Designing an antibody against a Mesorhizobium XRE family regulator

The target is an XRE family transcriptional regulator from an unclassified Mesorhizobium, possibly just one domain of the protein.

Target sequence: MIDEFDLSQQRRAMFALQHERRRIAMPISDMELKSGVAMNSFYAWHGGLREPTLGCLVAVAQTLGFDIIMRRRKA

The binder is an antibody Fv, which starts as: VH: QVQLVQSGAEVKKPGSSVKVSCKASGGIFRDDIISWVRQAPGQGLEWMGSISVLYGKANYAQKFQGRVTITADESTSTAYMELSSLRSEDTAVYYCAREGYYGFEHWGQGTLVTVSS VL: DIQMTQSPSSVSASVGDRVTITCRASQGIYDFLNWYQQKPGKAPKLLIYAANDLDSGVPSRFSGSGSGTDFTLTISSLQPEDFATYYCQQDLNWPTFGQGTKVEIK

Predicted starting complex, target first:
């Protein structure tokens, strides 16, 4: 299981979040309620139609058990 | 590497049930989503249902609701699909597949189920 | 119940030809579209995910395009090992597959 995803690869990261929702069997309505983000917005992030605001991305990620962190790049 | 190994071919009579097994190896089974997809001879692929192993929660295609039961046993790393009230049109190869982040990445070898009188 | 319609049902082509297969969804599915290759007697194999990203180890002659409702799989130069049936599959909701496109090599 992959525990970390590179947000610079937005589409791949968004698909990982969708997979996690399915893995923990979270209904769409629960996802929307807990994150405050409509699923249509979340789906639009996958195709690049819209980019998430940081706050919305954090809300979705934390709802699904992920943290978002800034890590210093290694030399 | 994930491997999915299915139980052997079966011949069944109309009205009976069949239970196909899918043993997973090479991963952490409780993290898996296992799907069942069938293919009748000369026909396309048809999704039957999936199970979230962690929560033991299955979801089924409407066509099979009421006839299919999908379960998982963490102690043996094995998923099961049981189809009841079999008819001749249920003759098909039944596949299990592991849902990855991007579609169905790993498939079992398939199990031929033949329903004939 | 998102219906996926593929065309053509079959295509007969020569080695080296460009082959194009289309897939249409009954409603918008963004880029939640996967392509599979299946050879006789074998399980399907994932080729393309997210409409246009190649799975690991898939030859670069395969490409995908499209978003929304209309999607295309292209084989830029058909090889003998590409004789197979190809399926699209939507991954927005509960999966559904197209009916398949058989590629025959003359």
């Amino acid at each position: 299981m992959i525990d970390e995803f590179d947000l610079s690869q937005q589409r791949r990261a968004m698909f990982a979040l969708q997979h996690e929702r399915r893995r923990i069997a979270m209904p769409i309505s629960d996802m929307e309620l807990k994150s405050g983000v409509a699923m249509n917005s979340f789906y639009a992030w996958h195709g690049g139609l819209r980019e998430p605001t940081l706050g919305c991305l954090v809300a979705v990620a934390q709802t699904l058990g992920f943290d978002i962190i800034m890590r210093r790049r290694k030399a | 590497q994930v491997q999915l190994v299915q139980s052997g071919a079966e011949v069944k009579k109309p009205g009976s049930s069949v239970k196909v097994s899918c043993k997973a190896s090479g991963g952490i089974f409780r993290d898996d989503i296992i799907s069942w997809v069938r293919q009748a001879p000369g026909q396309g692929l048809e999704w039957m249902g999936s199970i979230s192993v962690l929560y033991g929660k299955a979801n089924y295609a409407q066509k099979f609701q009421g006839r299919v039961t999908i379960t998982a046993d963490e102690s043996t790393s094995t998923a099961y699909m049981e189809l009841s009230s079999l008819r001749s049109e249920d003759t098909a190869v039944y596949y299990c597949a592991r849902e990855g982040y991007y579609g169905f990445e790993h498939w079992g070898q398939g199990t031929l189920v033949t329903v004939s009188s | 119940d998102i219906q996926m319609t593929q065309s053509p049902s079959s295509v007969s082509a020569s080695v080296g030809d460009r082959v194009t297969i289309t897939c249409r969804a009954s409603q918008g599915i963004y880029d939640f579209l996967n392509w599979y290759q299946q050879k006789p007697g074998k399980a399907p194999k994932l080729l393309i995910y997210a409409a246009n990203d190649l799975d690991s180890g898939v030859p670069s002659r395969f490409s995908g395009s499209g978003s929304g409702t209309d999607f295309t799989l292209t084989i830029s130069s058909l090889q003998p090992e590409d004789f197979a049936t190809y399926y699209c599959q939507q991954d927005l909701n509960w999966p559904t597959f197209g009916q398949g496109t058989k590629v025959e090599i003359k």

The site is mostly helical and rich in arginine. One stretch presents Arg11, Arg12, Phe15, His19, Arg22 and Arg23, and another adds Tyr43, Ala44 and His46, with loop residues Met1, Phe5 and Ala25 also involved.

Antibody residues carry H: or L: for the heavy or light chain and are numbered sequentially along each; unprefixed residues belong to the target. Each step mutates the parent, the best design so far, and is compared with it. All structures and binding effects here, however plausible, are computed and not measured.

1. What follows from L:Pro95Phe, at a CDR-L3 proline with no steady target contact? The variant is predicted to bind better and becomes the parent. The new ring rests against Arg22, probably adding contact surface where proline cannot reach.

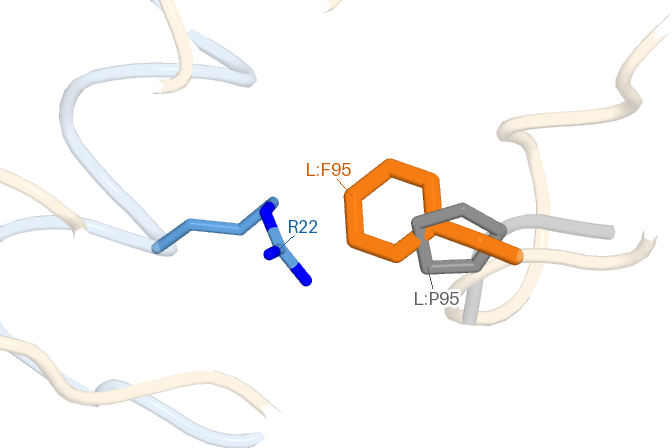
L:Pro95Phe beside Arg22, with the old side chain gray, the new one orange and target residues blue. The close-ups each come from a single predicted structure, whose polar contacts are dashed; the discussion ignores those that don't recur across predictions.

2. In CDR-L2, L:Asn52 hydrogen-bonds to Arg11. What does L:Asn52Asp do? Predicted affinity is about the same, so the parent stays. Aspartate forms a salt bridge with Arg11, and L:Ala50 gains packing there. With L:Asp31 and L:Asp53 already pairing with this arginine, a third acid may add little.

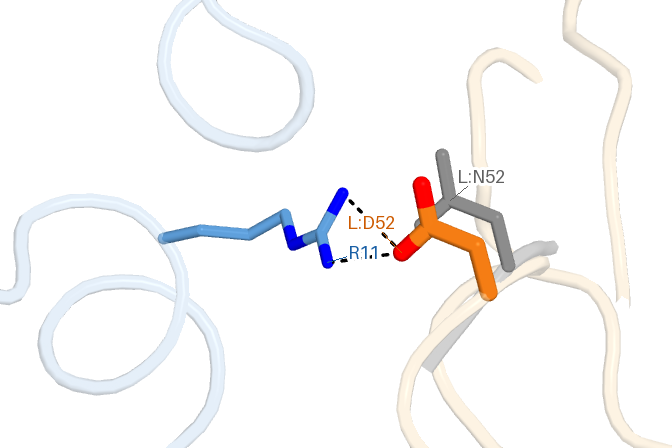
L:Asn52Asp and Arg11.

3. How does H:Ser52Trp fare, replacing a CDR-H2 serine that hydrogen-bonds to the Arg23 backbone? It is predicted to destabilize the complex greatly and is dropped. No reliable binding arrangement emerges, so the cause is uncertain, but tryptophan is probably too bulky this close to the target's main chain.

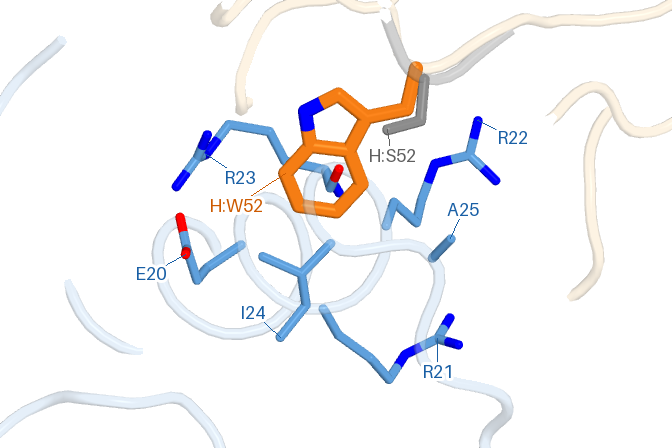
H:Ser52Trp laid onto the parent's pose, near Arg22, Arg23 and Ile24.

4. H:Tyr101 in CDR-H3 touches Ile2, Phe5, Ala16 and His19 and hydrogen-bonds to the Ile2 backbone. What is the effect of H:Tyr101Phe? Predicted binding hardly changes, and tyrosine stays. Phenylalanine loses Ile2, keeps the other partners and picks up Arg12, which H:Tyr102 stops packing against. The hydroxyl appears dispensable.

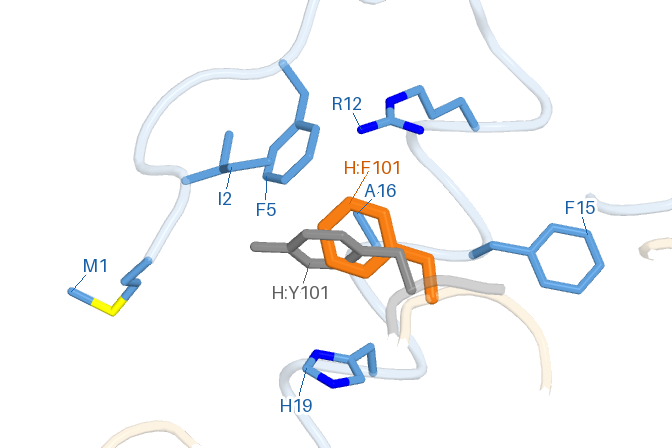
H:Tyr101Phe among Ile2, Phe5, Arg12, Ala16 and His19.

5. What happens with L:Tyr30Gln, where the CDR-L1 tyrosine lies against Tyr43, Ala44 and Leu49? This variant is predicted to bind far more weakly and is discarded. Glutamine retains only Tyr43. A flexible polar side chain likely covers this hydrophobic patch poorly compared with a flat ring.

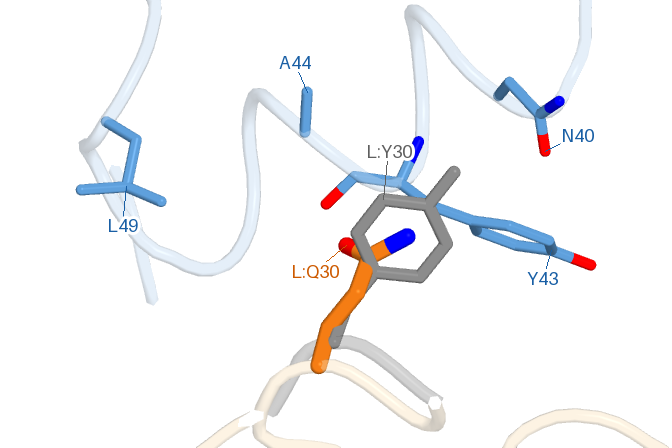
L:Tyr30Gln with Tyr43, Ala44 and Leu49.

6. H:Tyr102 sits against Arg12 and Phe15 and hydrogen-bonds to the Arg12 backbone. How does H:Tyr102Arg compare? Predicted affinity decreases, and the parent stands. Arginine makes no lasting target contact, and H:Tyr101 loses its bond to Ile2. Repulsion from Arg12 and nearby Arg11 is a plausible cause.

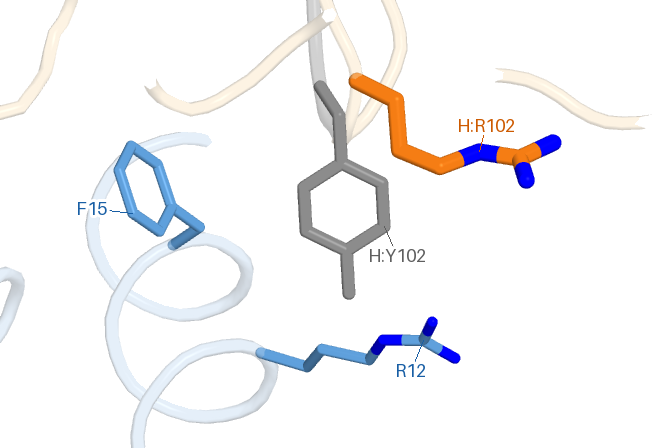
H:Tyr102Arg near Arg12 and Phe15.

7. What comes of H:Glu99Thr, at a CDR-H3 glutamate that forms a salt bridge with Arg22? The mutation is expected to hurt and is not kept. Threonine only grazes His19. Although the L:Leu92 backbone gains a hydrogen bond to Arg22, that apparently cannot replace the charge pair.

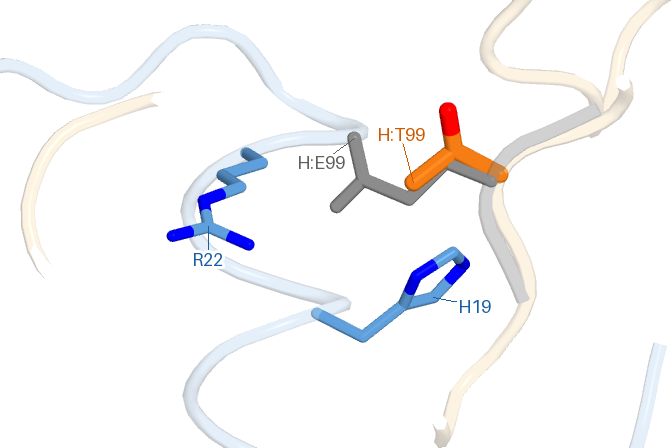
H:Glu99Thr with His19 and Arg22.

8. In CDR-H1, H:Asp31 touches Met1 and forms a salt bridge with Arg23. What does H:Asp31Ala bring? The variant is predicted to bind worse, so aspartate remains. Alanine scarcely reaches either partner, and losing the charge opposite Arg23 is the likeliest cost.

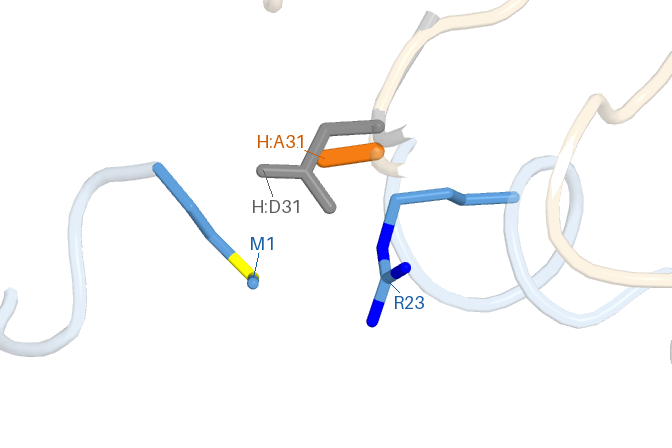
H:Asp31Ala with Met1 and Arg23.

9. How does H:Tyr101Ile perform, replacing the tyrosine that is bonded to Ile2 and also meets Phe5, Ala16 and His19? It is predicted to bind more tightly and becomes the parent, carrying L:Phe95 along. Isoleucine gives up Ile2, holds the other three and adds Phe15. Since phenylalanine brings no gain here, the compact branched shape probably matters more than removal of the hydroxyl.

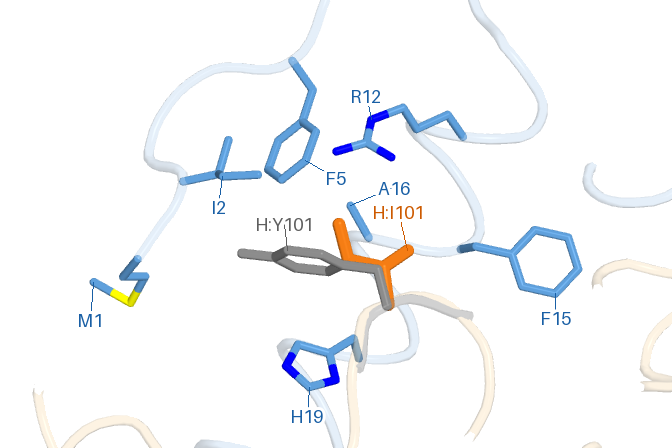
H:Tyr101Ile among Phe5, Phe15, Ala16 and His19.

10. L:Asp55 in CDR-L2 has no stable contact with the target. What does L:Asp55Gln change? Predicted affinity stays roughly level, and the parent is retained. Glutamine makes no contact either, so the position seems too distant to matter much.

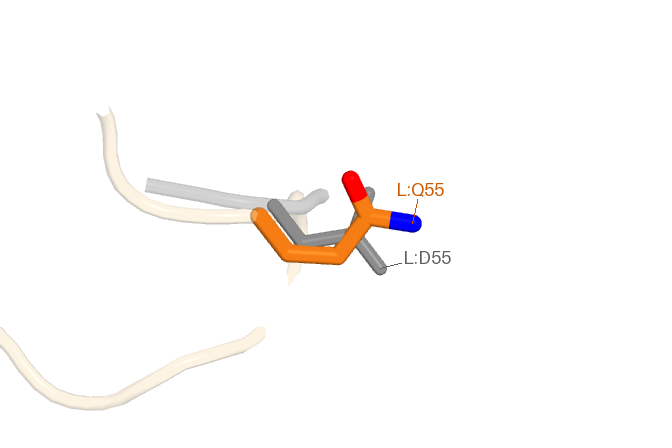
L:Asp55Gln, with no target residue close enough to draw.

11. What results from H:Leu54Val/H:Gly100Asp/L:Ala50Gly/L:Leu92Asp? In the parent, H:Leu54 brushes Arg23 and Ile24, H:Gly100 brushes His19, L:Ala50 touches Phe15 and bonds to Arg11 through its backbone, and L:Leu92 lies against Tyr43. Predicted affinity decreases sharply, and the set is dropped. H:Val54 grazes only Arg23, the H:Asp100 backbone bonds to His19, L:Gly50 keeps Arg11 but loses Phe15, and L:Asp92 hydrogen-bonds to Tyr43. Elsewhere, L:Tyr30 loses Ala44 and Leu49, L:Phe32 trades Phe15 for Gln18, L:Tyr49 reaches Phe15, and L:Asp31 bonds to His46. Lost hydrophobic packing may outweigh the new polar bonds, but no single mutation can be blamed.

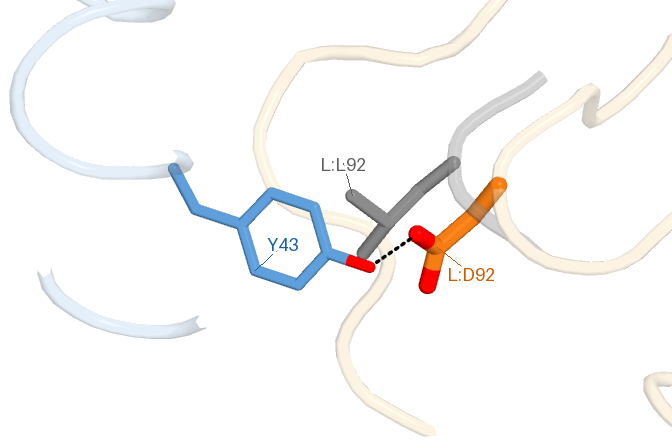
L:Leu92Asp and Tyr43.

12. What about H:Tyr102Met, at the tyrosine resting on Arg12 and Phe15? The variant is predicted to bind about as well as the parent, which stays. Methionine keeps both contacts, suggesting that a ring is not required here.

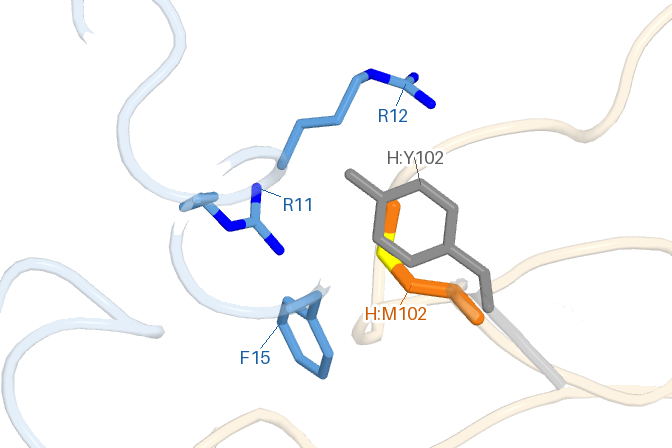
H:Tyr102Met near Arg11, Arg12 and Phe15.

13. And H:Tyr102His, replacing that same partner of Arg12 and Phe15? No appreciable change in binding is predicted, so tyrosine is kept. Histidine touches only Phe15. The tolerated residues here are all largely uncharged and reach Phe15, which may be what arginine lacks.

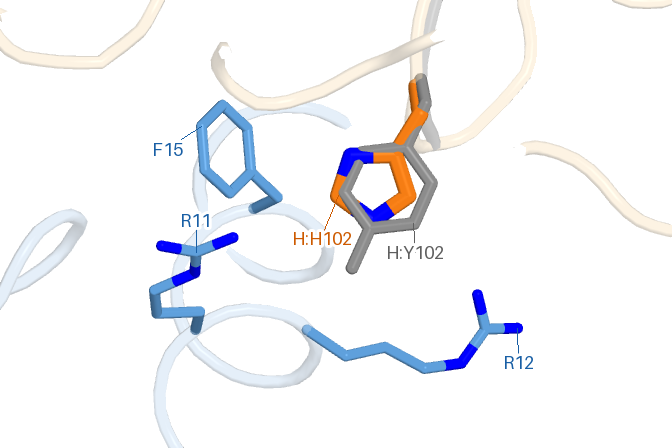
H:Tyr102His near Arg11, Arg12 and Phe15.

14. L:Tyr30 covers Tyr43, Ala44 and Leu49. How does L:Tyr30Phe fare? It is expected neither to help nor to hurt, and is not adopted. Phenylalanine holds Tyr43 and Ala44 but not Leu49. Taken with step 5, this points to the ring as the important part, with the hydroxyl and the Leu49 contact optional.

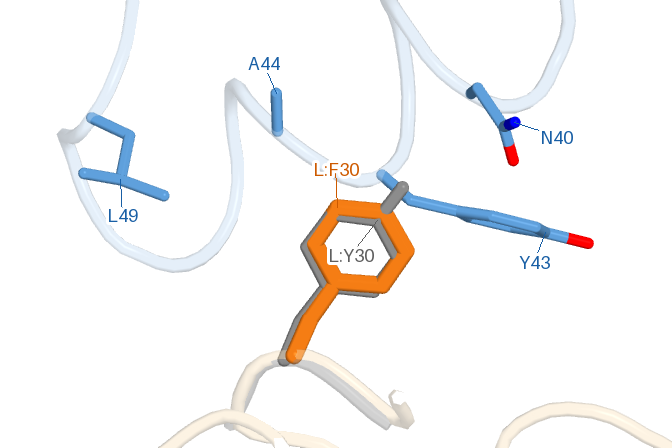
L:Tyr30Phe with Tyr43, Ala44 and Leu49.

15. What is the effect of H:Tyr55Phe, where the CDR-H2 tyrosine leans on Ile24? Predicted binding is much the same, and the parent is unchanged. Phenylalanine leans on Ile24 too, as suits a nonpolar contact that probably makes no use of the hydroxyl.

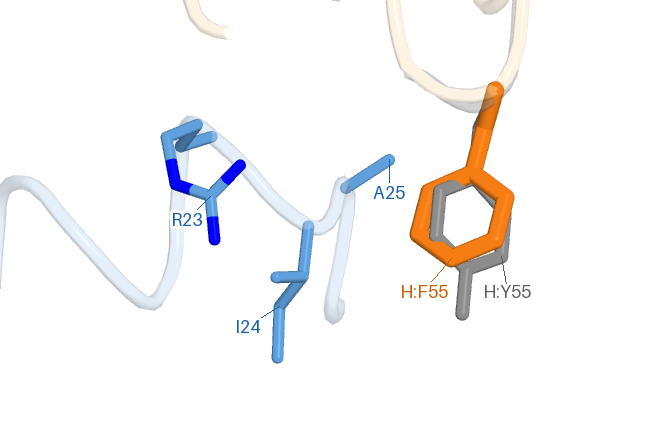
H:Tyr55Phe beside Arg23, Ile24 and Ala25.

16. L:Trp94 in CDR-L3 only skims Arg22. What does L:Trp94Asp do? Predicted affinity barely moves, and the mutation is left out. Aspartate gains a salt bridge with Arg22, but H:Glu99 already supplies one, and the cost of shedding water from another acid may cancel the benefit.

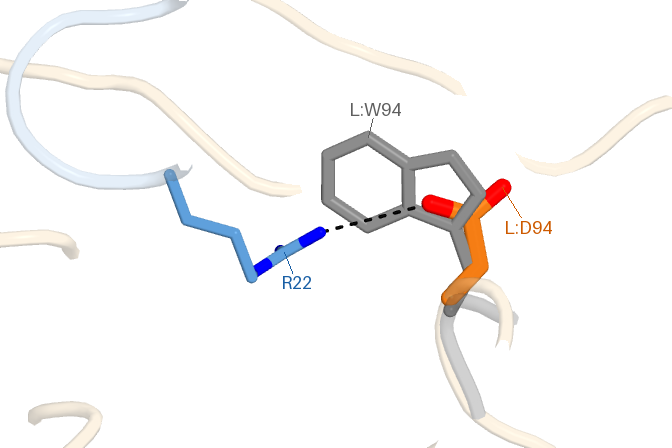
L:Trp94Asp and Arg22.

17. What results from L:Asp31Asn/L:Asn52Asp/L:Asp55Gln/L:Trp94Gly? In the parent, L:Asp31 forms a salt bridge with Arg11, L:Asn52 hydrogen-bonds to it, L:Asp55 makes no steady contact, and L:Trp94 skims Arg22. The combination is predicted to stabilize the complex and is carried forward. L:Asn31 now lies against Phe15 and His46 and bonds to the His46 backbone. L:Asp52 pairs with Arg11, which L:Ala50 now packs against, while L:Gln55 and L:Gly94 have no steady partners. One reading is that L:Asp52 takes over the charge pairing, freeing position 31 for new contacts. L:Asn52Asp and L:Asp55Gln are each neutral alone and the other two are untested singly, so credit belongs to the set.

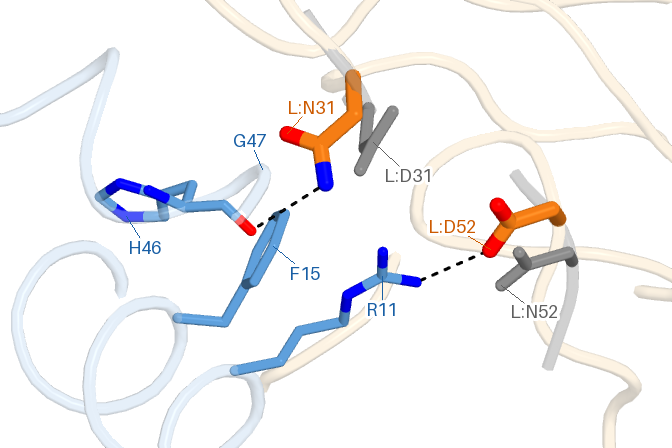
L:Asp31Asn and L:Asn52Asp with Arg11, Phe15, His46 and Gly47.

The best design overall comes from step 17 and carries H:Tyr101Ile/L:Asp31Asn/L:Asn52Asp/L:Asp55Gln/L:Trp94Gly/L:Pro95Phe. It is predicted to bind far better than the starting antibody, with a confidently modelled interface.

Final sequence: VH: QVQLVQSGAEVKKPGSSVKVSCKASGGIFRDDIISWVRQAPGQGLEWMGSISVLYGKANYAQKFQGRVTITADESTSTAYMELSSLRSEDTAVYYCAREGIYGFEHWGQGTLVTVSS VL: DIQMTQSPSSVSASVGDRVTITCRASQGIYNFLNWYQQKPGKAPKLLIYAADDLQSGVPSRFSGSGSGTDFTLTISSLQPEDFATYYCQQDLNGFTFGQGTKVEIK

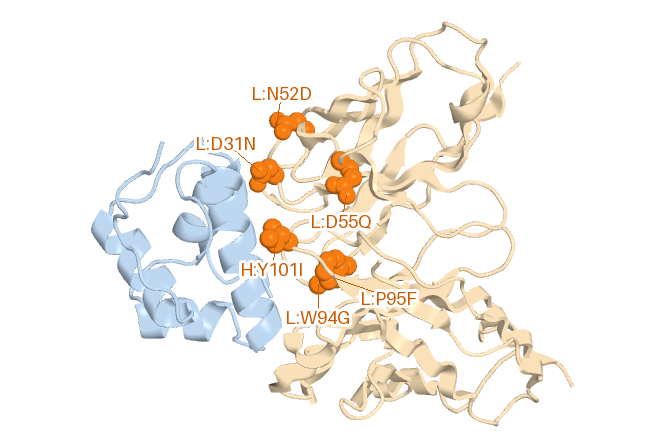
The final complex, with the target pale blue, the binder pale orange and side chains that differ from the start as orange spheres.

For this target, the predictions favor acids opposite the arginines: H:Asp31 at Arg23, H:Glu99 at Arg22, and L:Asp52 with L:Asp53 at Arg11. Simply adding an acid to an arginine that is already paired brings no predicted gain.

They also favor close packing on the target's nonpolar surfaces. That means branched isoleucine at H:101 against Phe5, Phe15, Ala16 and His19, an aromatic ring at L:30 over Tyr43 and Ala44, and tyrosine, methionine or histidine at H:102 against Phe15. Either tyrosine or phenylalanine serves at H:55. Phenylalanine is preferred to proline at L:95, although its Arg22 contact does not persist in the final model. L:Asn31 at His46 is favored as part of its combination.

The changes to avoid, by these predictions, are a bulky residue in place of H:Ser52, a positive charge at H:102, a flexible polar side chain at L:30, and removal of the acid at H:31 or H:99.